User: The target is a bacterial alpha-L-glutamate ligase.

Target sequence: MGKINILLLGVGGNVTQGILAVLNKKREQYNVIGACISEESIGLYMCDKSYISPLASEATFIKWLIDICNKEKIDIIFTGVEEIIFKIIENEEFIKNSTKAIFIGSSLEKLKIGNDKLKTCEWLKENNLNYPCFADGNKNSEIQELIKKVGFPLIAKPKNGKGSQGINILNSYDQLTNIEELDKYVIQEYLGSDNEEYTVGCYSNKEGKTQDIIIMKRKLKYGTTFMAEIVQNELVYQEARKICDLFQPKGPLNIQMRVHNNKAICFELNVRFSGTTPFRAEWGYNDVEAIIQEYIFNENIEGFLNPLKSAKGYRYFNEIYIDLEMERNLKKNNYSLNTGKNKEEKRIK

Starting binder: MTEEELRELFRRAMRAFAKSNDQFVIQAEASNFISSLEKLFGPGDDEAFRRARFLLRRGNDDDLGEIYQLLLELGFKFLGFSDDDEFYE

Predicted structure:
Amino acid sequence: MGKINILLLGVGGNVTQGILAVLNKKREQYNVIGACISEESIGLYMCDKSYISPLASEATFIKWLIDICNKEKIDIIFTGVEEIIFKIIENEEFIKNSTKAIFIGSSLEKLKIGNDKLKTCEWLKENNLNYPCFADGNKNSEIQELIKKVGFPLIAKPKNGKGSQGINILNSYDQLTNIEELDKYVIQEYLGSDNEEYTVGCYSNKEGKTQDIIIMKRKLKYGTTFMAEIVQNELVYQEARKICDLFQPKGPLNIQMRVHNNKAICFELNVRFSGTTPFRAEWGYNDVEAIIQEYIFNENIEGFLNPLKSAKGYRYFNEIYIDLEMERNLKKNNYSLNTGKNKEEKRIK
Amino acid sequence: MTEEELRELFRRAMRAFAKSNDQFVIQAEASNFISSLEKLFGPGDDEAFRRARFLLRRGNDDDLGEIYQLLLELGFKFLGFSDDDEFYE
Repeated sequence: MGKINILLLGVGGNVTQGILAVLNKKREQYNVIGACISEESIGLYMCDKSYISPLASEATFIKWLIDICNKEKIDIIFTGVEEIIFKIIENEEFIKNSTKAIFIGSSLEKLKIGNDKLKTCEWLKENNLNYPCFADGNKNSEIQELIKKVGFPLIAKPKNGKGSQGINILNSYDQLTNIEELDKYVIQEYLGSDNEEYTVGCYSNKEGKTQDIIIMKRKLKYGTTFMAEIVQNELVYQEARKICDLFQPKGPLNIQMRVHNNKAICFELNVRFSGTTPFRAEWGYNDVEAIIQEYIFNENIEGFLNPLKSAKGYRYFNEIYIDLEMERNLKKNNYSLNTGKNKEEKRIK
Repeated sequence: MTEEELRELFRRAMRAFAKSNDQFVIQAEASNFISSLEKLFGPGDDEAFRRARFLLRRGNDDDLGEIYQLLLELGFKFLGFSDDDEFYE
């Protein structure tokens, strides 16, 4: 019986490690090859084979990717790393013509809508969806109208991340005028921590039909999801469904929403897997497996994504132990079999 | 700005990571610290600094766990904090 050969790119990243955790639920069905830029990426030691990759921004990345996909006979590529997603989609035709490996991701246009925070707001507005009041940081008249309409506080978000100072919460006009390179930002009404935040998972099948939607609340601790909980909210459900119907992602779409004045308002579109992926998979919303079923096995996934009505989970701290031979191989050769896996098997009875 | 003012910005960022459930509050405090560290110390080629700045400019909440660890490293290196320091009360 042949295993599916899966390549996990950026396996040191939080989202990609979550994908790995989901694959581990049916690990016997998969041969998992991991790659990341540093041997300190713990996910490398949890795969069957692992590679040190170039950065997605390096000129050698696509050739390296094709070489690995052909060498390891990769059937499907997964990643939670946005810049890797962009690089693959930008080179989609070349990859498709050079290897059998598939990658399921939304079009470049749709990736840009999610990645550029101004384009996100513009797309929501243009489609008559709920959106936070906003202004292009490059257009003072829009900024003045925004201030008149909603006042302070405001939030300044980098449009696409380059050349900015990161996110700023603005409580006064003086703080706004102190932002360097304001033209690199979108300025939005700040809906505040008092508004309920929802993390919403969506999926469209290969025919563009919206599947079921999972709605969660989460709590963060030390920058990670400490707790996730399935909740029911009709406002969030209806708005998220409209967004997914209109956006028509290929693969996962993740929507961050806040409820304000009895409206569910999207403030972020993540056109990729979510950091909540392992929680969802446990609760009947395994979008990793949905992709495999649909695109590798060509199965109809209608009804496959069927989340529980309620559930709650906590993430905890845990350890892995590595074989130093594998670490040395990665450092010296940019490649290793998982030498620790064989030693673990000897100790299990 | 003084070193003590930068230390207070670091404490604010660490308190945000420990207590805030608002990703934007966390990102804003971390960004303020990183920008101020750059202005005061000019960390240059420091790997933790460059990585933290890149991730914060991207503004992706799924990176916050890594950012937290990077900021701890920077606090140790440049400001003399240790693992035993408490940043919130």

Advisor: All complexes here are computer models, so the binding outcomes drawn from them are predicted rather than measured.

User: What happens when the binder swaps F to Y at position 54, G to S at 59 and D to E at 62?

Advisor: Predicted affinity rises, and this becomes the baseline. Y54, in helix 3, hydrogen-bonds to target E83, which phenylalanine only grazed. Loop residue S59 settles against target I167. In helix 4, the longer E62 keeps the salt bridge to target R272 and reaches the backbone of G275. Any of the three may contribute.

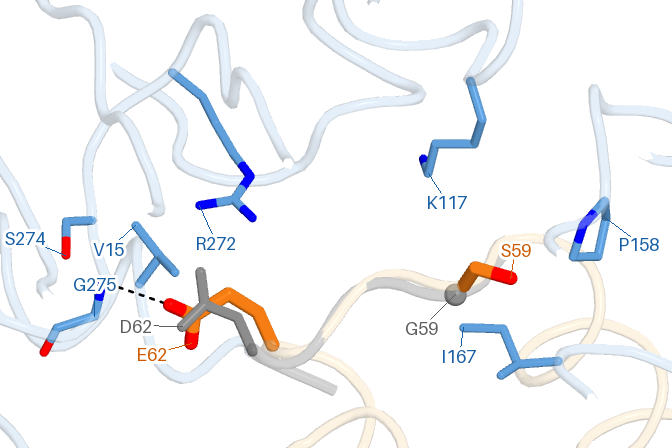
Binder swaps D to E at 62 and G to S at 59 near target R272, G275 and I167, with old side chains gray, new ones orange and target residues blue. Each close-up shows one of several predicted models, with close polar atoms joined by dashes; a bond that most other predictions lack is treated as absent in the text.

User: How about S to N at 31 and Y to H at 68?

Advisor: Predicted affinity rises, so both are carried forward. S31, in helix 2, merely rested on target G166, while N31 hydrogen-bonds to the backbone of G166 and I167, the likelier source of the gain. H68 leans on target Y222 as tyrosine did.

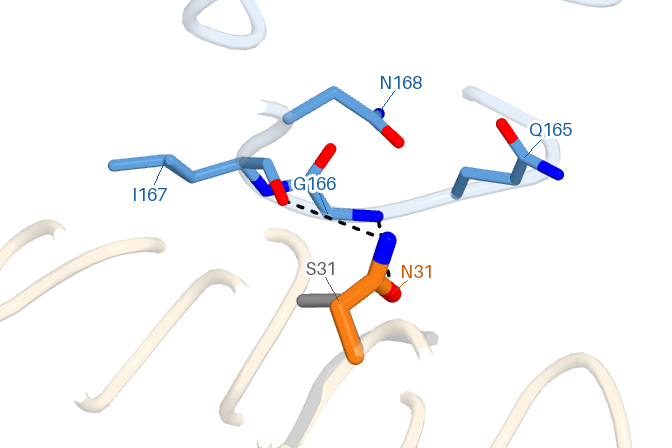
S to N at binder position 31, beside target G166 and I167.

User: And F to Y at 24 with L to F at 64?

Advisor: Predicted affinity falls, and the baseline stands. F24, in helix 2, nestles among target I155, K157, I167, Y190 and F267. Tyrosine adds hydrogen bonds to K157 and E268 but loses Y190, so a hydroxyl may suit this largely hydrophobic pocket poorly. F64 adds contact with target L220, while binder D61 and E62 lose their salt bridges to R272.

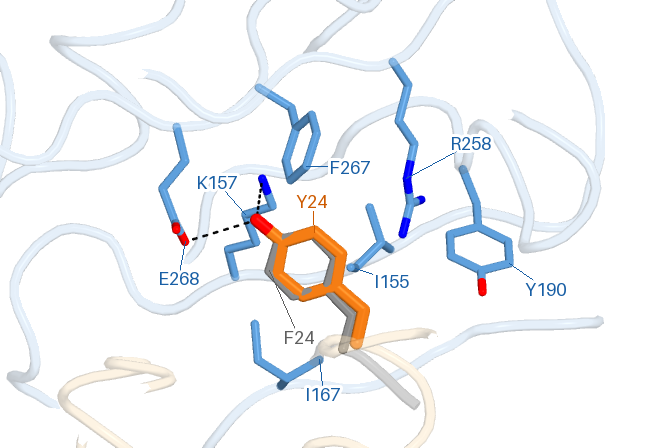
F to Y at binder position 24, among target I155, K157, Y190 and E268.

User: What about N to Y at 21 and H to N at 68?

Advisor: The pair lowers predicted affinity and is dropped. In the loop after helix 1, Y21 still touches target K219 but lacks asparagine's hydrogen bond to the L220 backbone. The smaller N68 hardly reaches target Y222. Either loss could matter.

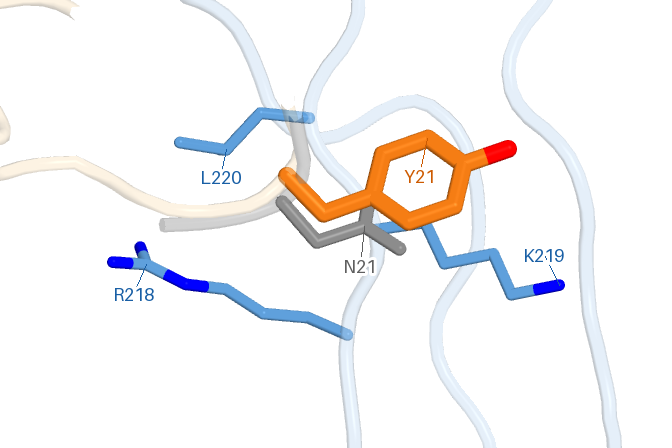
N to Y at binder position 21, near target K219 and L220.

User: Suppose R goes to K at 57, L to M at 64 and H to Q at 68?

Advisor: Predicted affinity falls, leaving the baseline unchanged. R57, in helix 3, lies along the target loop from G163 to Q165 and hydrogen-bonds to the G163 backbone. Lysine touches G161 and S164 without that bond, suggesting that charge alone is insufficient. M64 and Q68 keep their predecessors' contacts, though binder E62 loses its salt bridge.

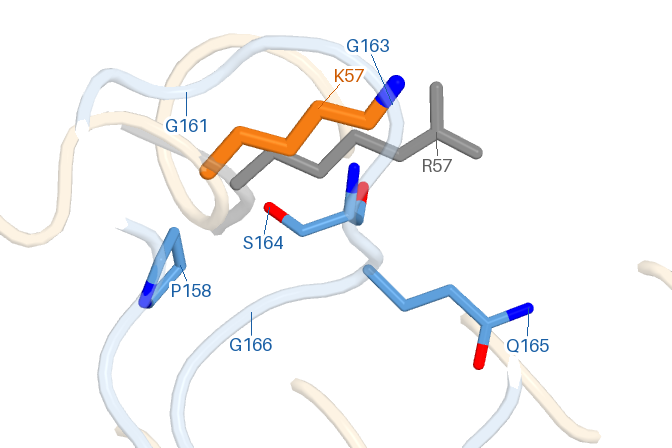
R to K at binder position 57, along target G161, G163 and S164.

User: What do N to V at 21, S to Q at 35 and E to S at 62 do?

Advisor: They bring a fall in predicted affinity and are discarded. V21 has no lasting hold on the target. Serine appears too short to replace E62, which engaged target N14, V15, R272 and G275. Q35 gains a hydrogen bond to target Q165, apparently too little compensation.

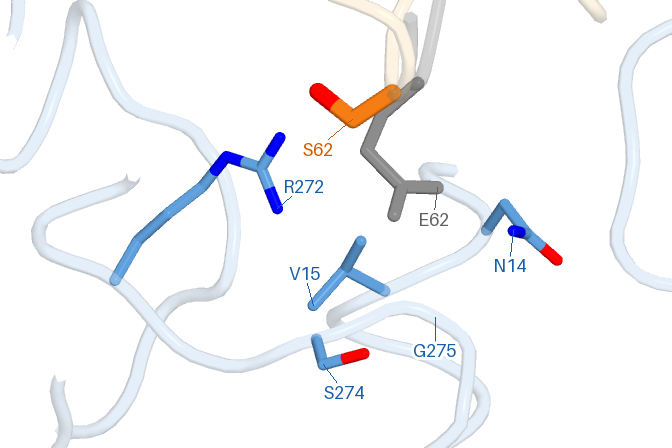
E to S at binder position 62, near target N14, V15, R272 and G275.

User: And N to Y at 21, Y to F at 54 and E to Q at 62?

Advisor: Predicted affinity falls, so the baseline stays. Y21 again misses the target backbone, and F54 lacks the hydroxyl that bonded to target E83. Neutral Q62 trades the R272 salt bridge for a hydrogen bond and lets go of N14, V15 and G275. The round cannot separate these losses.

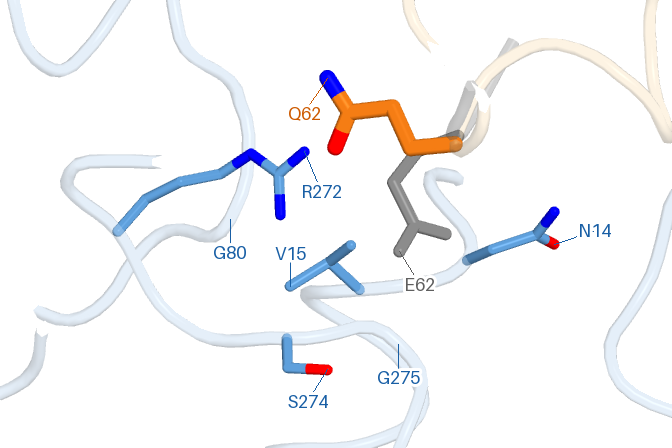
E to Q at binder position 62, beside target R272.

User: How do A to L at 28, N to M at 32 and L to F at 64 fare?

Advisor: Predicted affinity falls sharply, and none is kept. In helix 2, L28 meets target I169 just as alanine did, and M32 loses a faint contact with N168. F64 again reaches target L220, and binder D61 again loses R272. Crowding is possible, but the contacts leave the size of the drop unexplained.

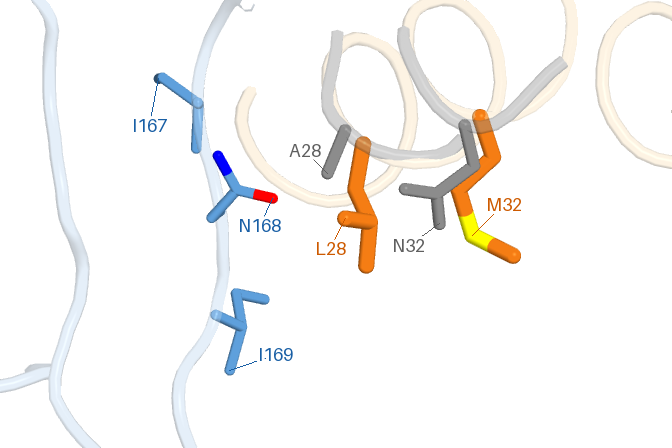
A to L at binder position 28 and N to M at 32, near target N168 and I169.

User: What about A to L at 18, N to H at 21 and G to A at 65?

Advisor: The baseline holds, as predicted affinity falls. L18, in helix 1, touches target K221 as well as Y222. H21 preserves the bond to the L220 backbone, and A65, like glycine, only skims the target. These contacts offer no clear explanation.

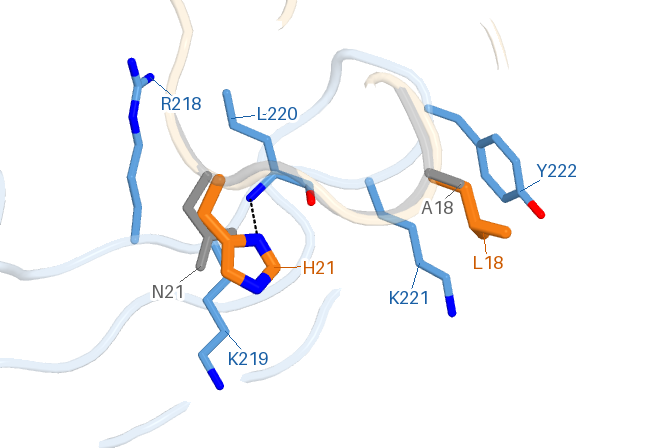
N to H at binder position 21 and A to L at 18, along target K219 to Y222.

User: And N to L at 21 with F to L at 24?

Advisor: The fall in predicted affinity is large, and both are dropped. L21 gives up target K219 and L220. L24 retains I155 and F267 but loses K157, I167 and Y190. Since other rounds replacing N21 cost less, an underfilled pocket at 24 is a plausible main cause.

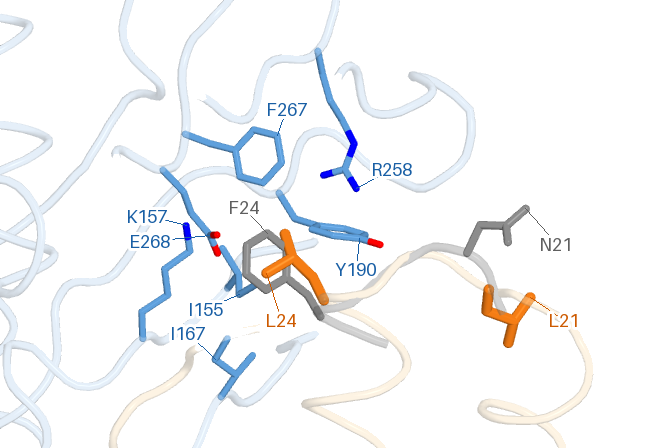
F to L at binder position 24 and N to L at 21, with target pocket residues including I155, I167 and F267.

User: What comes of R to K at 12, G to K at 42, N to D at 60 and Q to M at 69?

Advisor: Predicted affinity rises, making this the new baseline. Only loop position 60 steadily contacts the target. Aspartate turns its hydrogen bond with R272 into a salt bridge, although it sits near the like-charged target E82 and binder E62 loses its own bridge. The new pairing may help, but indirect effects of the other swaps remain possible.

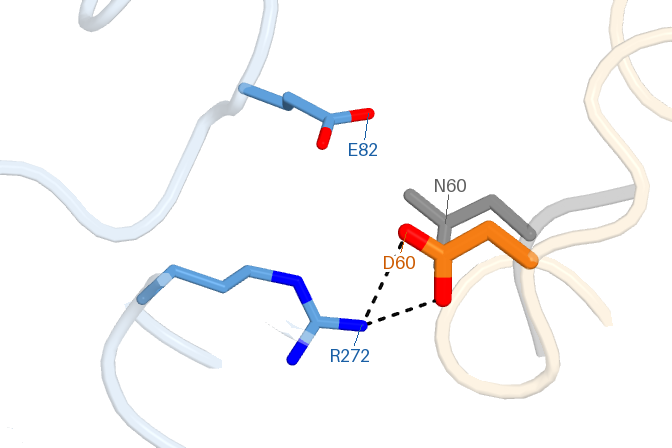
N to D at binder position 60, near target E82 and R272.

User: How about F to M at 17, A to I at 18 and D to L at 61?

Advisor: Predicted affinity falls, and the baseline remains. M17 keeps the backbone hydrogen bond to target Y222 but loses the ring's packing against Y222 and G223. I18 touches Y222 as alanine did. L61 rests on target R218 and L220, escaping the acidic E197 and E268 but sacrificing the R218 salt bridge, perhaps a poor trade.

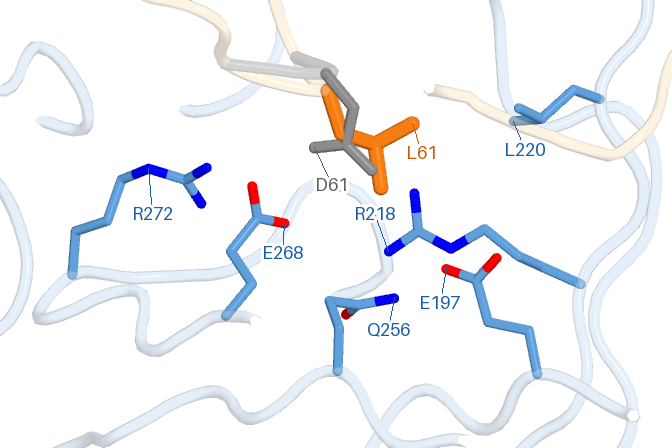
D to L at binder position 61, near target R218, L220 and E268.

User: And F to V at 17, N to Y at 32, R to N at 58 and S to A at 59?

Advisor: These are set aside because predicted affinity falls. V17 bonds through its backbone to target Y222 and G223 but no longer packs against G223, again hinting that the ring is useful. Positions 32 and 58 have little contact before or after, and A59 still touches target I167. Binder N21 also loses a bond to the R218 backbone.

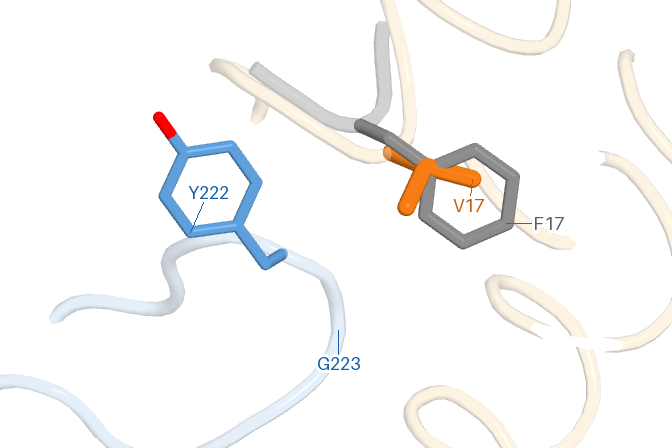
F to V at binder position 17, beside target Y222 and G223.

User: What happens with D to E at 61, L to E at 64 and Y to L at 88?

Advisor: Predicted affinity falls steeply, so the baseline is retained. E61 keeps the salt bridge to target R218, but charged E64 barely meets G223, where leucine packed. L88 leaves target Y222, and binder F17 and A18 lose their packing there too. Disruption of this whole patch may explain the drop.

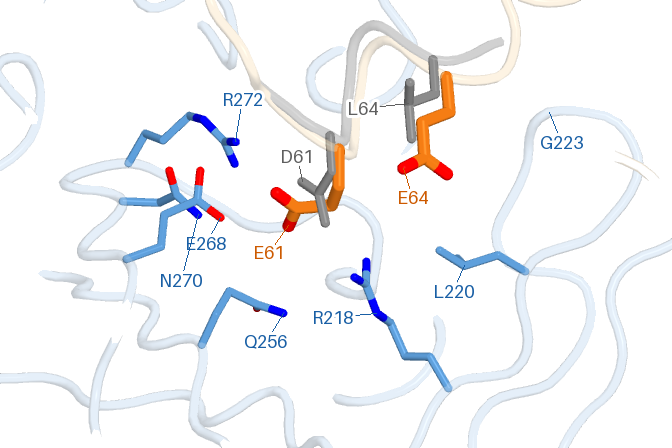
D to E at binder position 61 and L to E at 64, near target R218, L220 and G223.

User: Which design is best overall, and what does this target want?

Advisor: The best combines the swaps from rounds one, two and eleven. Its modelled interface is confident, and its predicted affinity is far above the start's.

Final binder: MTEEELRELFRKAMRAFAKSNDQFVIQAEANNFISSLEKLFKPGDDEAFRRARYLLRRSDDEDLGEIHMLLLELGFKFLGFSDDDEFYE

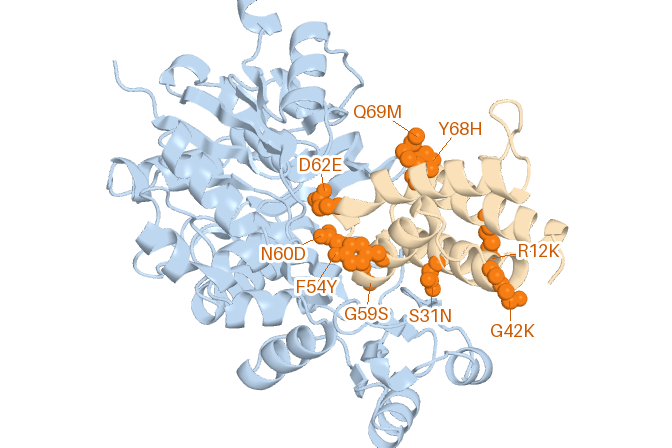
The final complex, with the target pale blue, the binder pale orange and side chains that differ from the start as orange spheres.

Because swaps came in groups, individual preferences are inferences. The predictions favor two nonpolar anchors on the binder: F24 in the pocket around target I155, I167 and F267, and F17, A18 and L64 against target Y222 and G223, supported by rings at 68 and 88.

Around these, they favor hydrogen bonds from binder N21, N31 and R57 to the target backbone, from Y54 to E83, and from E62 to N14 and G275. Binder acids D22, D60 and D61 pair with target R258, R272 and R218, respectively.

The predictions argue against shrinking the rings at 17 or 24, adding a hydroxyl at 24, replacing N21 or R57, removing the acids at 61 or 62, and putting extra bulk or charge at 64.